Biochemist: The target is excinuclease ABC subunit C from Candidatus Giovannonibacteria, possibly just one domain.

Target sequence: MYFVYVLQSQKDGIIHIGSTGNVEKRLLAHNAGKVSYTKHKKPWQLIYREEVRDKHRAFSLERFYKTPQGQSILKKKIESKSQA

Starting binder: MAKRIFQEAIDLLTSLAEQAEAAETFAEFYRVMGQMDDVHIAADAYYERLVAADPERAEEYEKLFDKLDDVHYELKNTMWARAAKKFKGKLLQ

The predicted pose of the binder on its target:
């Protein structure tokens, strides 16, 4: 079981897209400053997650969400989830 | 030897990052990034097989894989950030 997730920096609002087998553990690592790429923009808020069957599919979906077409689709998915 | 195989995978990630940096088109960049992810997938599968076959050394194998995992994550995020600037308006920042 894998996930694609989206974080938003509470410092400046910038978005980070990643994938992981454990979203809670990965979010804690980002917010503890243990991830070099994201440590300067902590704290991070999880604003979206999507379950994917396996790692290969999660990496593929993550890459797609980083394209212009994928970003458009992802934005819609985030807006739909925000009512929860 | 497991250490050598993980180091070879790290070296391959580094080489693929150089190819991604040199990419002339977004399509080429995108394909190379997929190859970097495939290296990580293969290394993770190898790590799983090592632990299954030799659980007494599981902690050693985990440290080797964690090093590769860190390299993959840093290179991947760095290359995507640079591609956003290079190919303007096609990527998240």
């Amino acid at each position: 079981m894998y996930f694609v997730y989206v974080l938003q920096s509470q410092k400046d609002g910038i978005i980070h897209i990643g994938s992981t087998g454990n979203v809670e553990k990965r979010l804690l690592a980002h917010n503890a400053g243990k991830v070099s790429y994201t440590k300067h923009k902590k704290p991070w808020q999880l604003i979206y997650r999507e379950e994917v069957r396996d790692k290969h599919r999660a990496f593929s979906l993550e890459r797609f969400y980083k394209t212009p077409q994928g970003q458009s689709i992802l934005k819609k998915k985030i807006e739909s989830k925000s009512q929860a | 030897m497991a250490k050598r195989i993980f180091q070879e995978a790290i070296d391959l990630l580094t080489s693929l990052a150089e190819q991604a940096e040199a990419a002339e088109t977004f399509a080429e960049f995108y394909r190379v990034m997929g190859q970097m992810d495939d290296v990580h997938i293969a290394a993770d599968a190898y790590y799983e097989r090592l632990v299954a076959a030799d659980p007494e050394r599981a902690e050693e194998y985990e440290k080797l894989f964690d090093k590769l995992d860190d390299v993959h994550y840093e290179l991947k995020n760095t290359m995507w950030a640079r591609a956003a600037k290079k190919f303007k308006g096609k990527l998240l920042q």

What is the site like?

Structural biologist: It spans target helices and strands, with basic Arg26, Lys55 and Arg63 alongside aromatic Tyr37 and Phe59. The binder docks through its second and third helices. All structures and binding changes here are computed, not measured in the lab.

Biochemist: Would D69E with A81H improve our starting design?

Structural biologist: Yes, the prediction improves, and both carry forward. Binder Asp69 only grazes target Arg26, whereas the longer glutamate forms a salt bridge with target Lys55. Binder His81 packs against target Tyr37, which alanine hardly reaches. Either edit could be responsible.

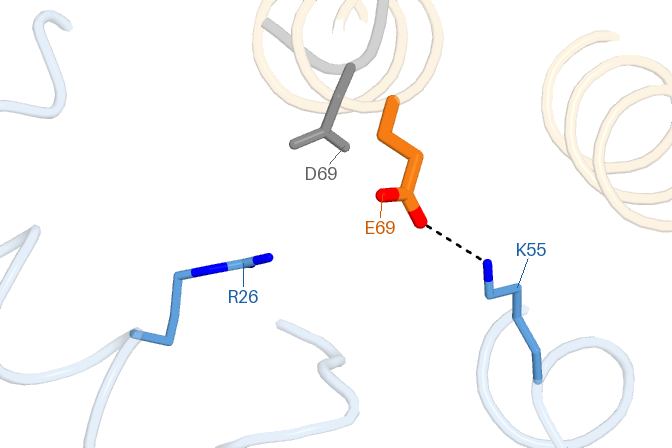
D69E near target Arg26 and Lys55, with the old side chain gray, the new orange and target residues blue. Only one of the repeated predictions is pictured each time, with dashes for its possible hydrogen bonds; some don't hold up in repeat predictions, and the text doesn't count them.

Biochemist: Tell me whether F26N, D38K, Y73Q and E74Q together affect binding.

Structural biologist: Predicted binding weakens sharply. The binder shifts, position 26 leaves target Thr67, and the new glutamines settle against target Tyr37, abandoning hydrogen bonds to target His30 and Ser36. Added positive charge may also suit this basic site poorly.

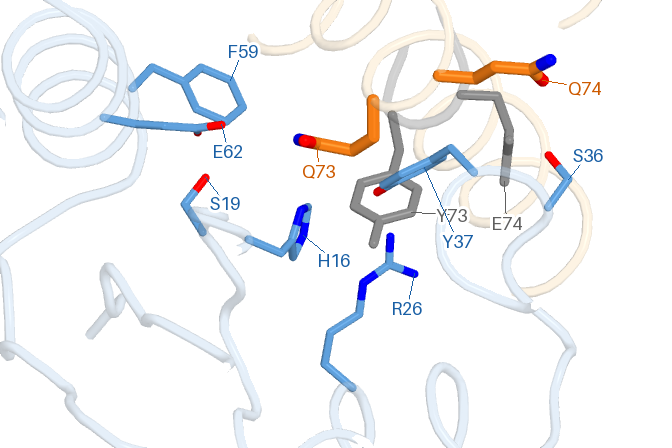
Y73Q and E74Q near target Arg26, Ser36 and Tyr37.

Biochemist: With D37Q and E74A, does the binder hold on any differently?

Structural biologist: Yes, its modelled hold is far weaker. Binder Gln37 hydrogen-bonds to target Ser60 and Arg63 but cannot replace aspartate's salt bridge to that arginine. Binder Ala74 loses the hydrogen bond to target Ser36. Either lost acid could matter.

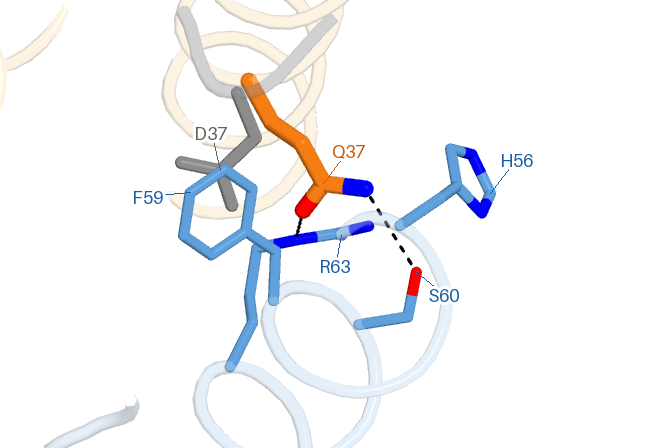
D37Q near target Phe59, Ser60 and Arg63.

Biochemist: Is Y73D predicted to bind less well than the best design so far?

Structural biologist: No, better binding is predicted, so it stays. The binder's tyrosine packs against target Arg26 and Val35 and hydrogen-bonds to His30. Aspartate instead forms a salt bridge with that arginine and a hydrogen bond to target Tyr37. Charge pairing plausibly outweighs the lost ring.

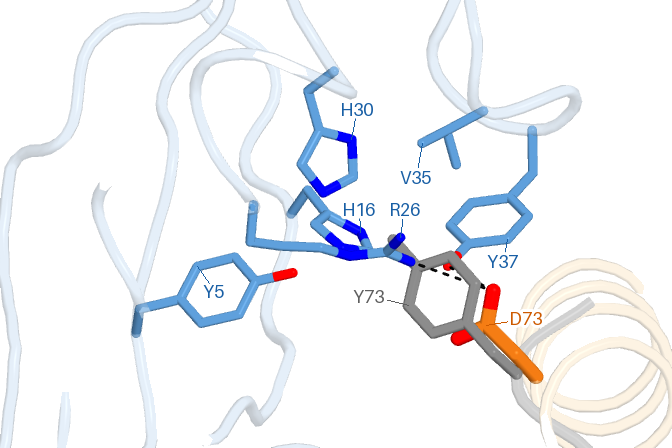
Y73D near target Arg26, His30, Val35 and Tyr37.

Biochemist: Would a variant with D70N, N77G, L91V and L92A outcompete that design?

Structural biologist: The prediction says yes, and all four carry forward. Previously unengaged, binder position 70 now hydrogen-bonds to target Arg26 and packs against Lys34 and Val35. Binder Gly77 bonds to target Tyr37 through its backbone. In the tail, Val91 remains peripheral while Ala92 makes a backbone hydrogen bond with target Lys66. The credit can't be divided.

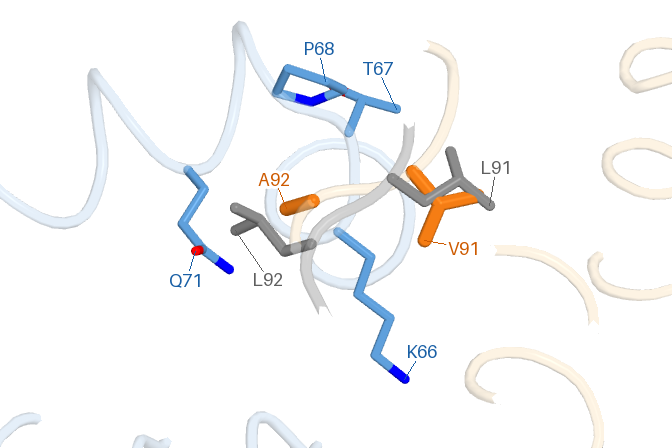
L92A and L91V near target Lys66, Thr67 and Gln71, with the old binder laid onto the new pose.

Biochemist: Would adding T78K improve matters?

Structural biologist: No, it's predicted to be a lateral change, and isn't kept. Threonine and lysine alike only brush target Tyr37.

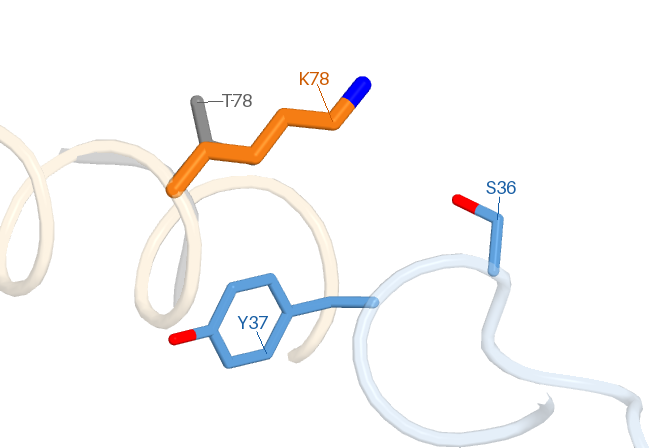
T78K near target Ser36 and Tyr37.

Biochemist: Do H40F, E74D, H81A and A92L together affect binding?

Structural biologist: Not appreciably, in the prediction. Binder positions 40, 74 and 81 still meet target Phe59, Ser36 and Tyr37, respectively. Binder Leu92 gives up the backbone bond to target Lys66 but packs against Pro68, so gains and losses may cancel.

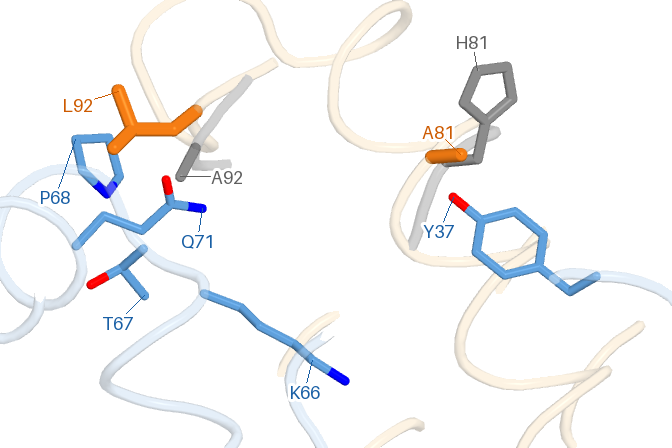
A92L and H81A near target Tyr37, Lys66 and Pro68.

Biochemist: Do E69A, D73E, E74L and A92G change the binder's hold?

Structural biologist: Yes, it's predicted to loosen. Binder Ala69 loses glutamate's contacts, by now with target Thr20 and Arg26. Leu74 forfeits hydrogen bonds to the target backbone at Ser36 and Tyr37. Binder Glu73 keeps the Arg26 salt bridge but leaves target His30, and Gly92 retains only its backbone bond. Lost polar contacts are a plausible cause.

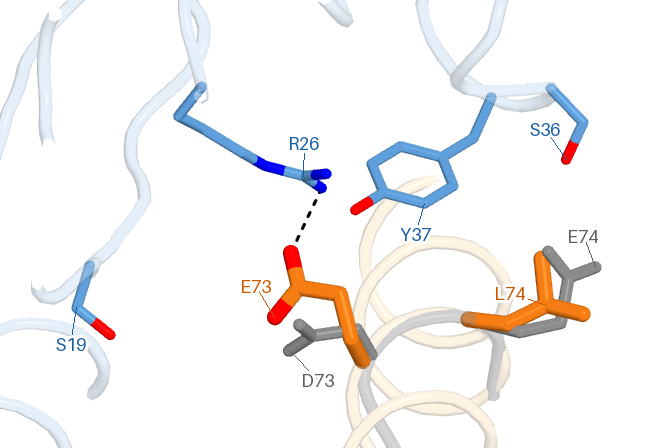
D73E and E74L near target Arg26, Ser36 and Tyr37, with the old binder laid onto the new pose.

Biochemist: Is weaker binding predicted for Y30I?

Structural biologist: No, comparable binding is expected, and tyrosine stays. It packs against target Arg63 and hydrogen-bonds to the backbone of Phe64. Isoleucine does little of either, suggesting those contacts are dispensable.

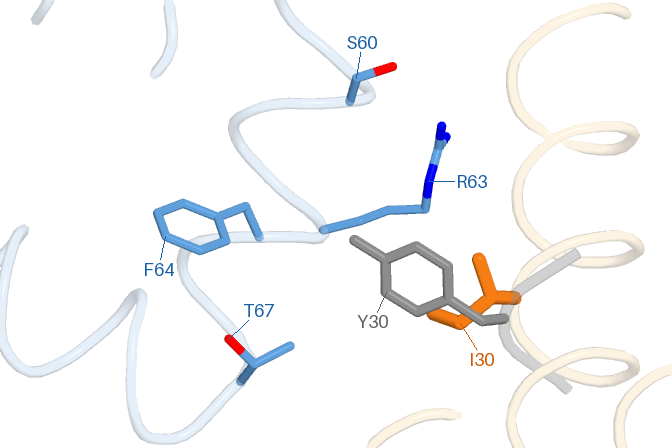
Y30I near target Arg63 and Phe64.

Biochemist: Would D37V, A45D, E48Y and N70Y outcompete the best design so far?

Structural biologist: No, that variant is predicted to lose badly. Binder Val37 still packs against target Phe59, but the salt bridges from positions 37 and 48 to target Arg63 and Lys55 vanish. Binder Asp45, Tyr48 and Tyr70 find no lasting partner.

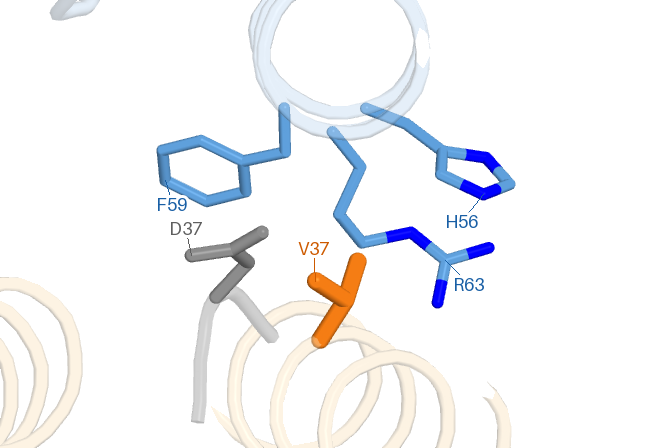
D37V near target His56, Phe59 and Arg63.

Biochemist: Would D73E with K90E be an improvement?

Structural biologist: No, a predicted setback. Binder Glu73 pairs with target Arg26 but loses aspartate's contacts with His30 and Val35, while position 90 remains marginal. Binder salt bridges to target Lys25 and Lys55 also drop out, so neither edit is clearly to blame.

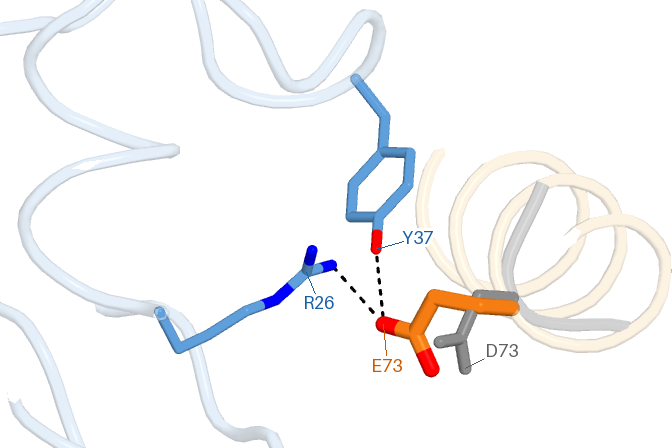
D73E near target Arg26 and Tyr37, with the old binder laid onto the new pose.

Biochemist: Tell me whether D38Y, A45I, E48R and K76E affect binding.

Structural biologist: They seem to: computed binding weakens. Binder Arg48 puts positive charge beside target Lys55, formerly its salt-bridge partner. Binder Glu76 gains a bridge to target Lys66 but faces like-charged target Glu62, which lysine complements. Binder Tyr38's new packing against target His56 apparently can't compensate.

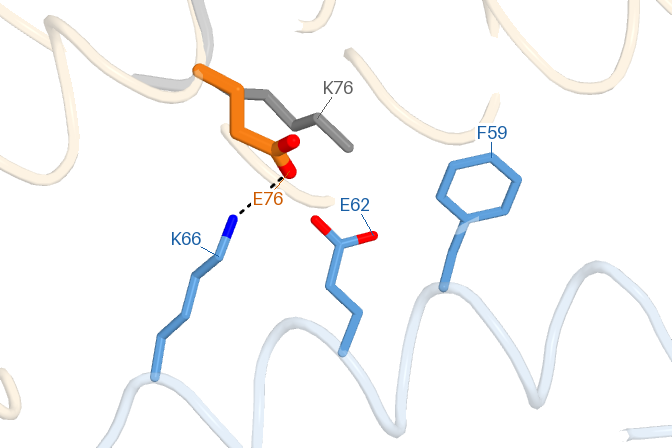
K76E near target Phe59, Glu62 and Lys66.

Biochemist: With D73E and T78K, is the hold any different?

Structural biologist: Not really; the prediction is about the same, so neither is kept. Here binder Glu73 hydrogen-bonds to target Tyr5, His16 and His30 while pairing with Arg26, though aspartate's packing is lost. Binder Lys78 stays marginal. The extra bonds bring no evident gain.

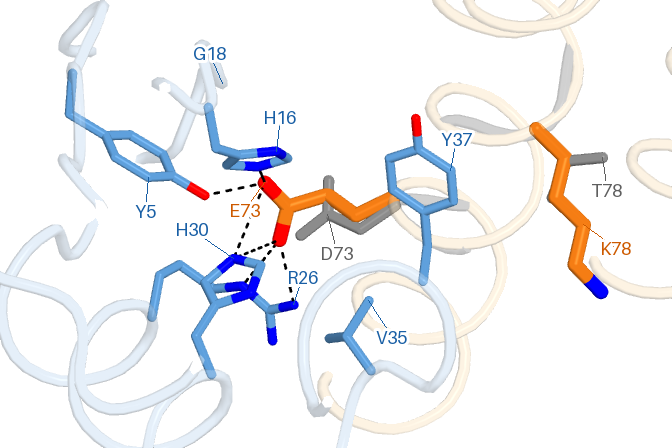
D73E and T78K near target Tyr5, His16, Arg26, His30 and Tyr37.

Biochemist: Is F26Q with K90Q predicted to give weaker binding?

Structural biologist: Yes, weaker binding is predicted. Both binder positions lose their faint contact with target Thr67, and binder Tyr30 slips off target Arg63 and Phe64. Since Y30I is tolerated, these contacts don't explain the drop well.

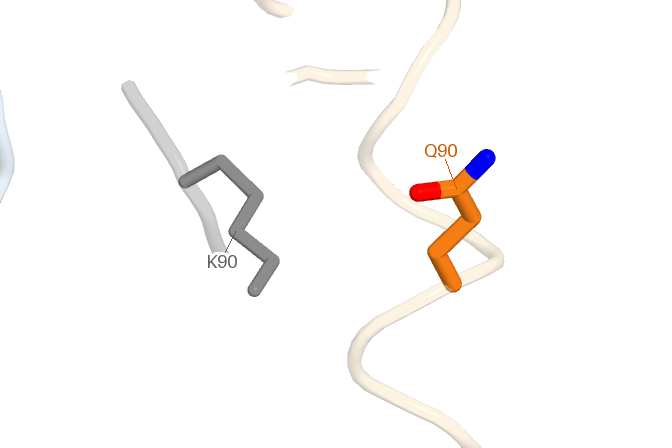
K90Q, with the old binder laid onto the new pose and no target residue close enough to draw.

Biochemist: Would F26V, G34S, D66Q and Q93E outcompete the best design so far?

Structural biologist: Plausibly not; the predictions look evenly matched, so we leave them. The binder shifts, and Gln66 loses aspartate's salt bridge to target Lys25. Binder Ser34 packs against target Arg63, and Glu93's backbone bonds to target His16 and Ile17, perhaps compensating.

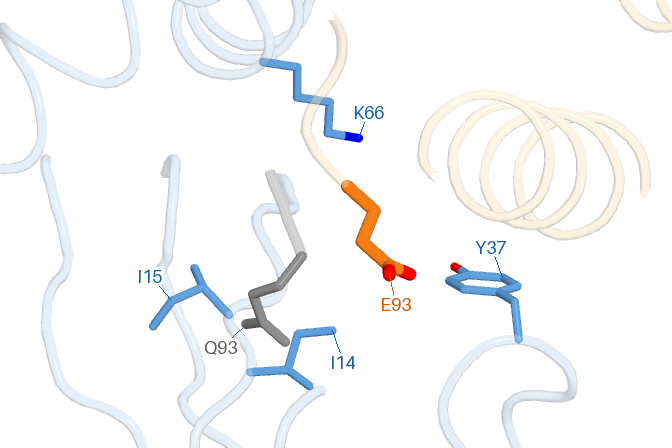
Q93E near target Ile14, Ile15, Tyr37 and Lys66, with the old binder laid onto the new pose.

Biochemist: Would combining H40F, D73E, E74D and T78K improve our design?

Structural biologist: Yes, it's a predicted improvement, and all are kept. Binder Glu73 again reaches target Tyr5, His16, His30 and Arg26, and Lys78 now packs against target Tyr37. Binder Phe40 and Asp74 preserve contact with target Phe59 and Ser36, while binder Glu69 gains a salt bridge to Arg26. Each edit also appears in a variant showing no gain, so the combination may be what matters.

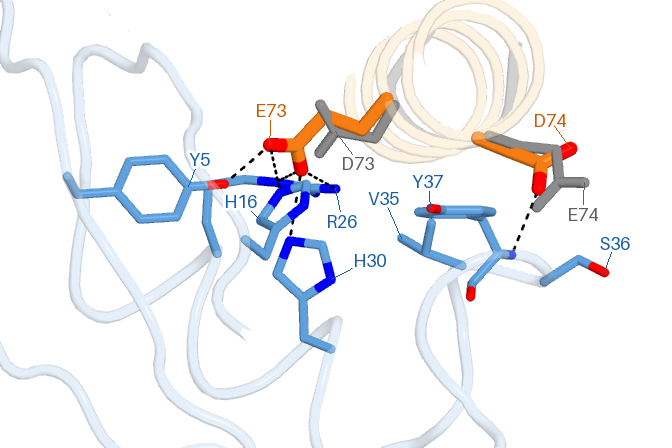
D73E and E74D near target Tyr5, His16, Arg26, His30 and Ser36.

Biochemist: Do N70E, E73Y, K78R and H81I affect binding?

Structural biologist: Yes, modelled binding falls steeply. Binder Tyr73 keeps glutamate's hydrogen bonds but cannot form its salt bridge with target Arg26, and Glu70 loses all of asparagine's contacts. Binder Arg78 bonds to target Ser36 and Ile81 still meets Tyr37, but salt bridges to target Lys25 and Lys55 disappear. Charge pairing again seems important.

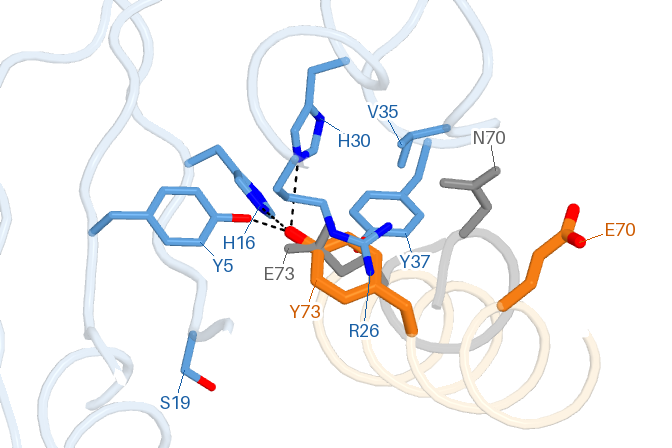
E73Y and N70E near target Tyr5, His16, Arg26, His30 and Val35.

Biochemist: Do G34Q, E69R, N70H and K90G alter the hold?

Structural biologist: Yes, it weakens in the prediction. Binder Arg69 replaces a salt bridge to target Arg26 with likely repulsion. Binder His70 keeps the hydrogen bond to that arginine but leaves target Val35. Binder Gln34's new packing against target Arg63 apparently isn't enough.

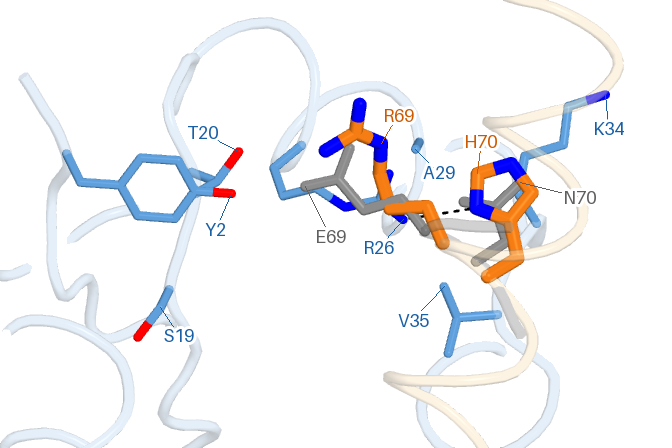
N70H and E69R near target Thr20, Arg26, Lys34 and Val35.

Biochemist: Is E69D with V91N predicted to bind less well?

Structural biologist: Yes, weaker binding is expected. Binder Asp69 retains the salt bridge to target Arg26 but loses packing there and the hydrogen bond to Thr20, probably for lack of reach. Binder Asn91 packs against target Pro68, while neighbouring Ala92 loses its backbone bond to target Lys66. Either edit could be responsible.

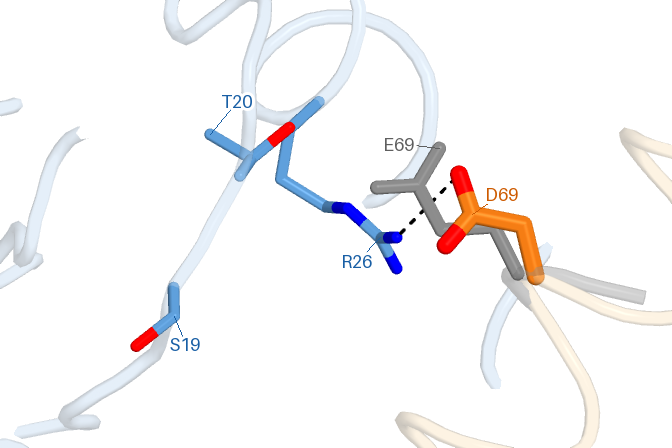
E69D near target Ser19, Thr20 and Arg26.

Biochemist: Which design is best overall?

Structural biologist: The variant that adds H40F, D73E, E74D and T78K to the earlier retained edits. It is predicted to bind far better than the start, with a confidently modelled interface.

Final sequence: MAKRIFQEAIDLLTSLAEQAEAAETFAEFYRVMGQMDDVFIAADAYYERLVAADPERAEEYEKLFDKLENVHEDLKGKMWHRAAKKFKGKVAQ

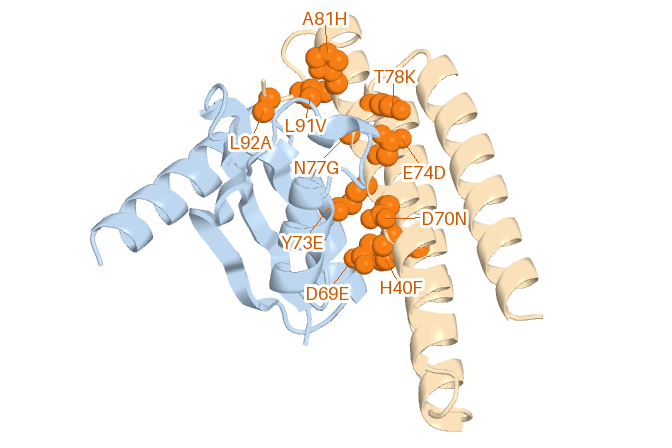
The final complex, with the target pale blue, the binder pale orange and side chains differing from the start as orange spheres.

Biochemist: So what does this target want from a binder?

Structural biologist: The predictions favor acids facing its basic residues: binder Asp37 at target Arg63, Asp44 and Glu48 at Lys55, and Glu69 and Glu73 at Arg26. Only at position 73 does a lone edit show an acid's benefit; the rest is inferred from grouped edits and contacts.

The favored design also places binder Asn70 by target Arg26 and Val35, an acid at 74 by the target's Tyr37 backbone, and Lys76 by target Glu62. Binder Phe40, Ile41 and His72 cover target Phe59, Trp80 lies against target Arg63 and Lys66, and small Ala92 bonds to that lysine's backbone. The predictions argue against removing the acids at 37, 69 and 73, putting arginine at 48 or 69, or replacing Asn70 with something larger.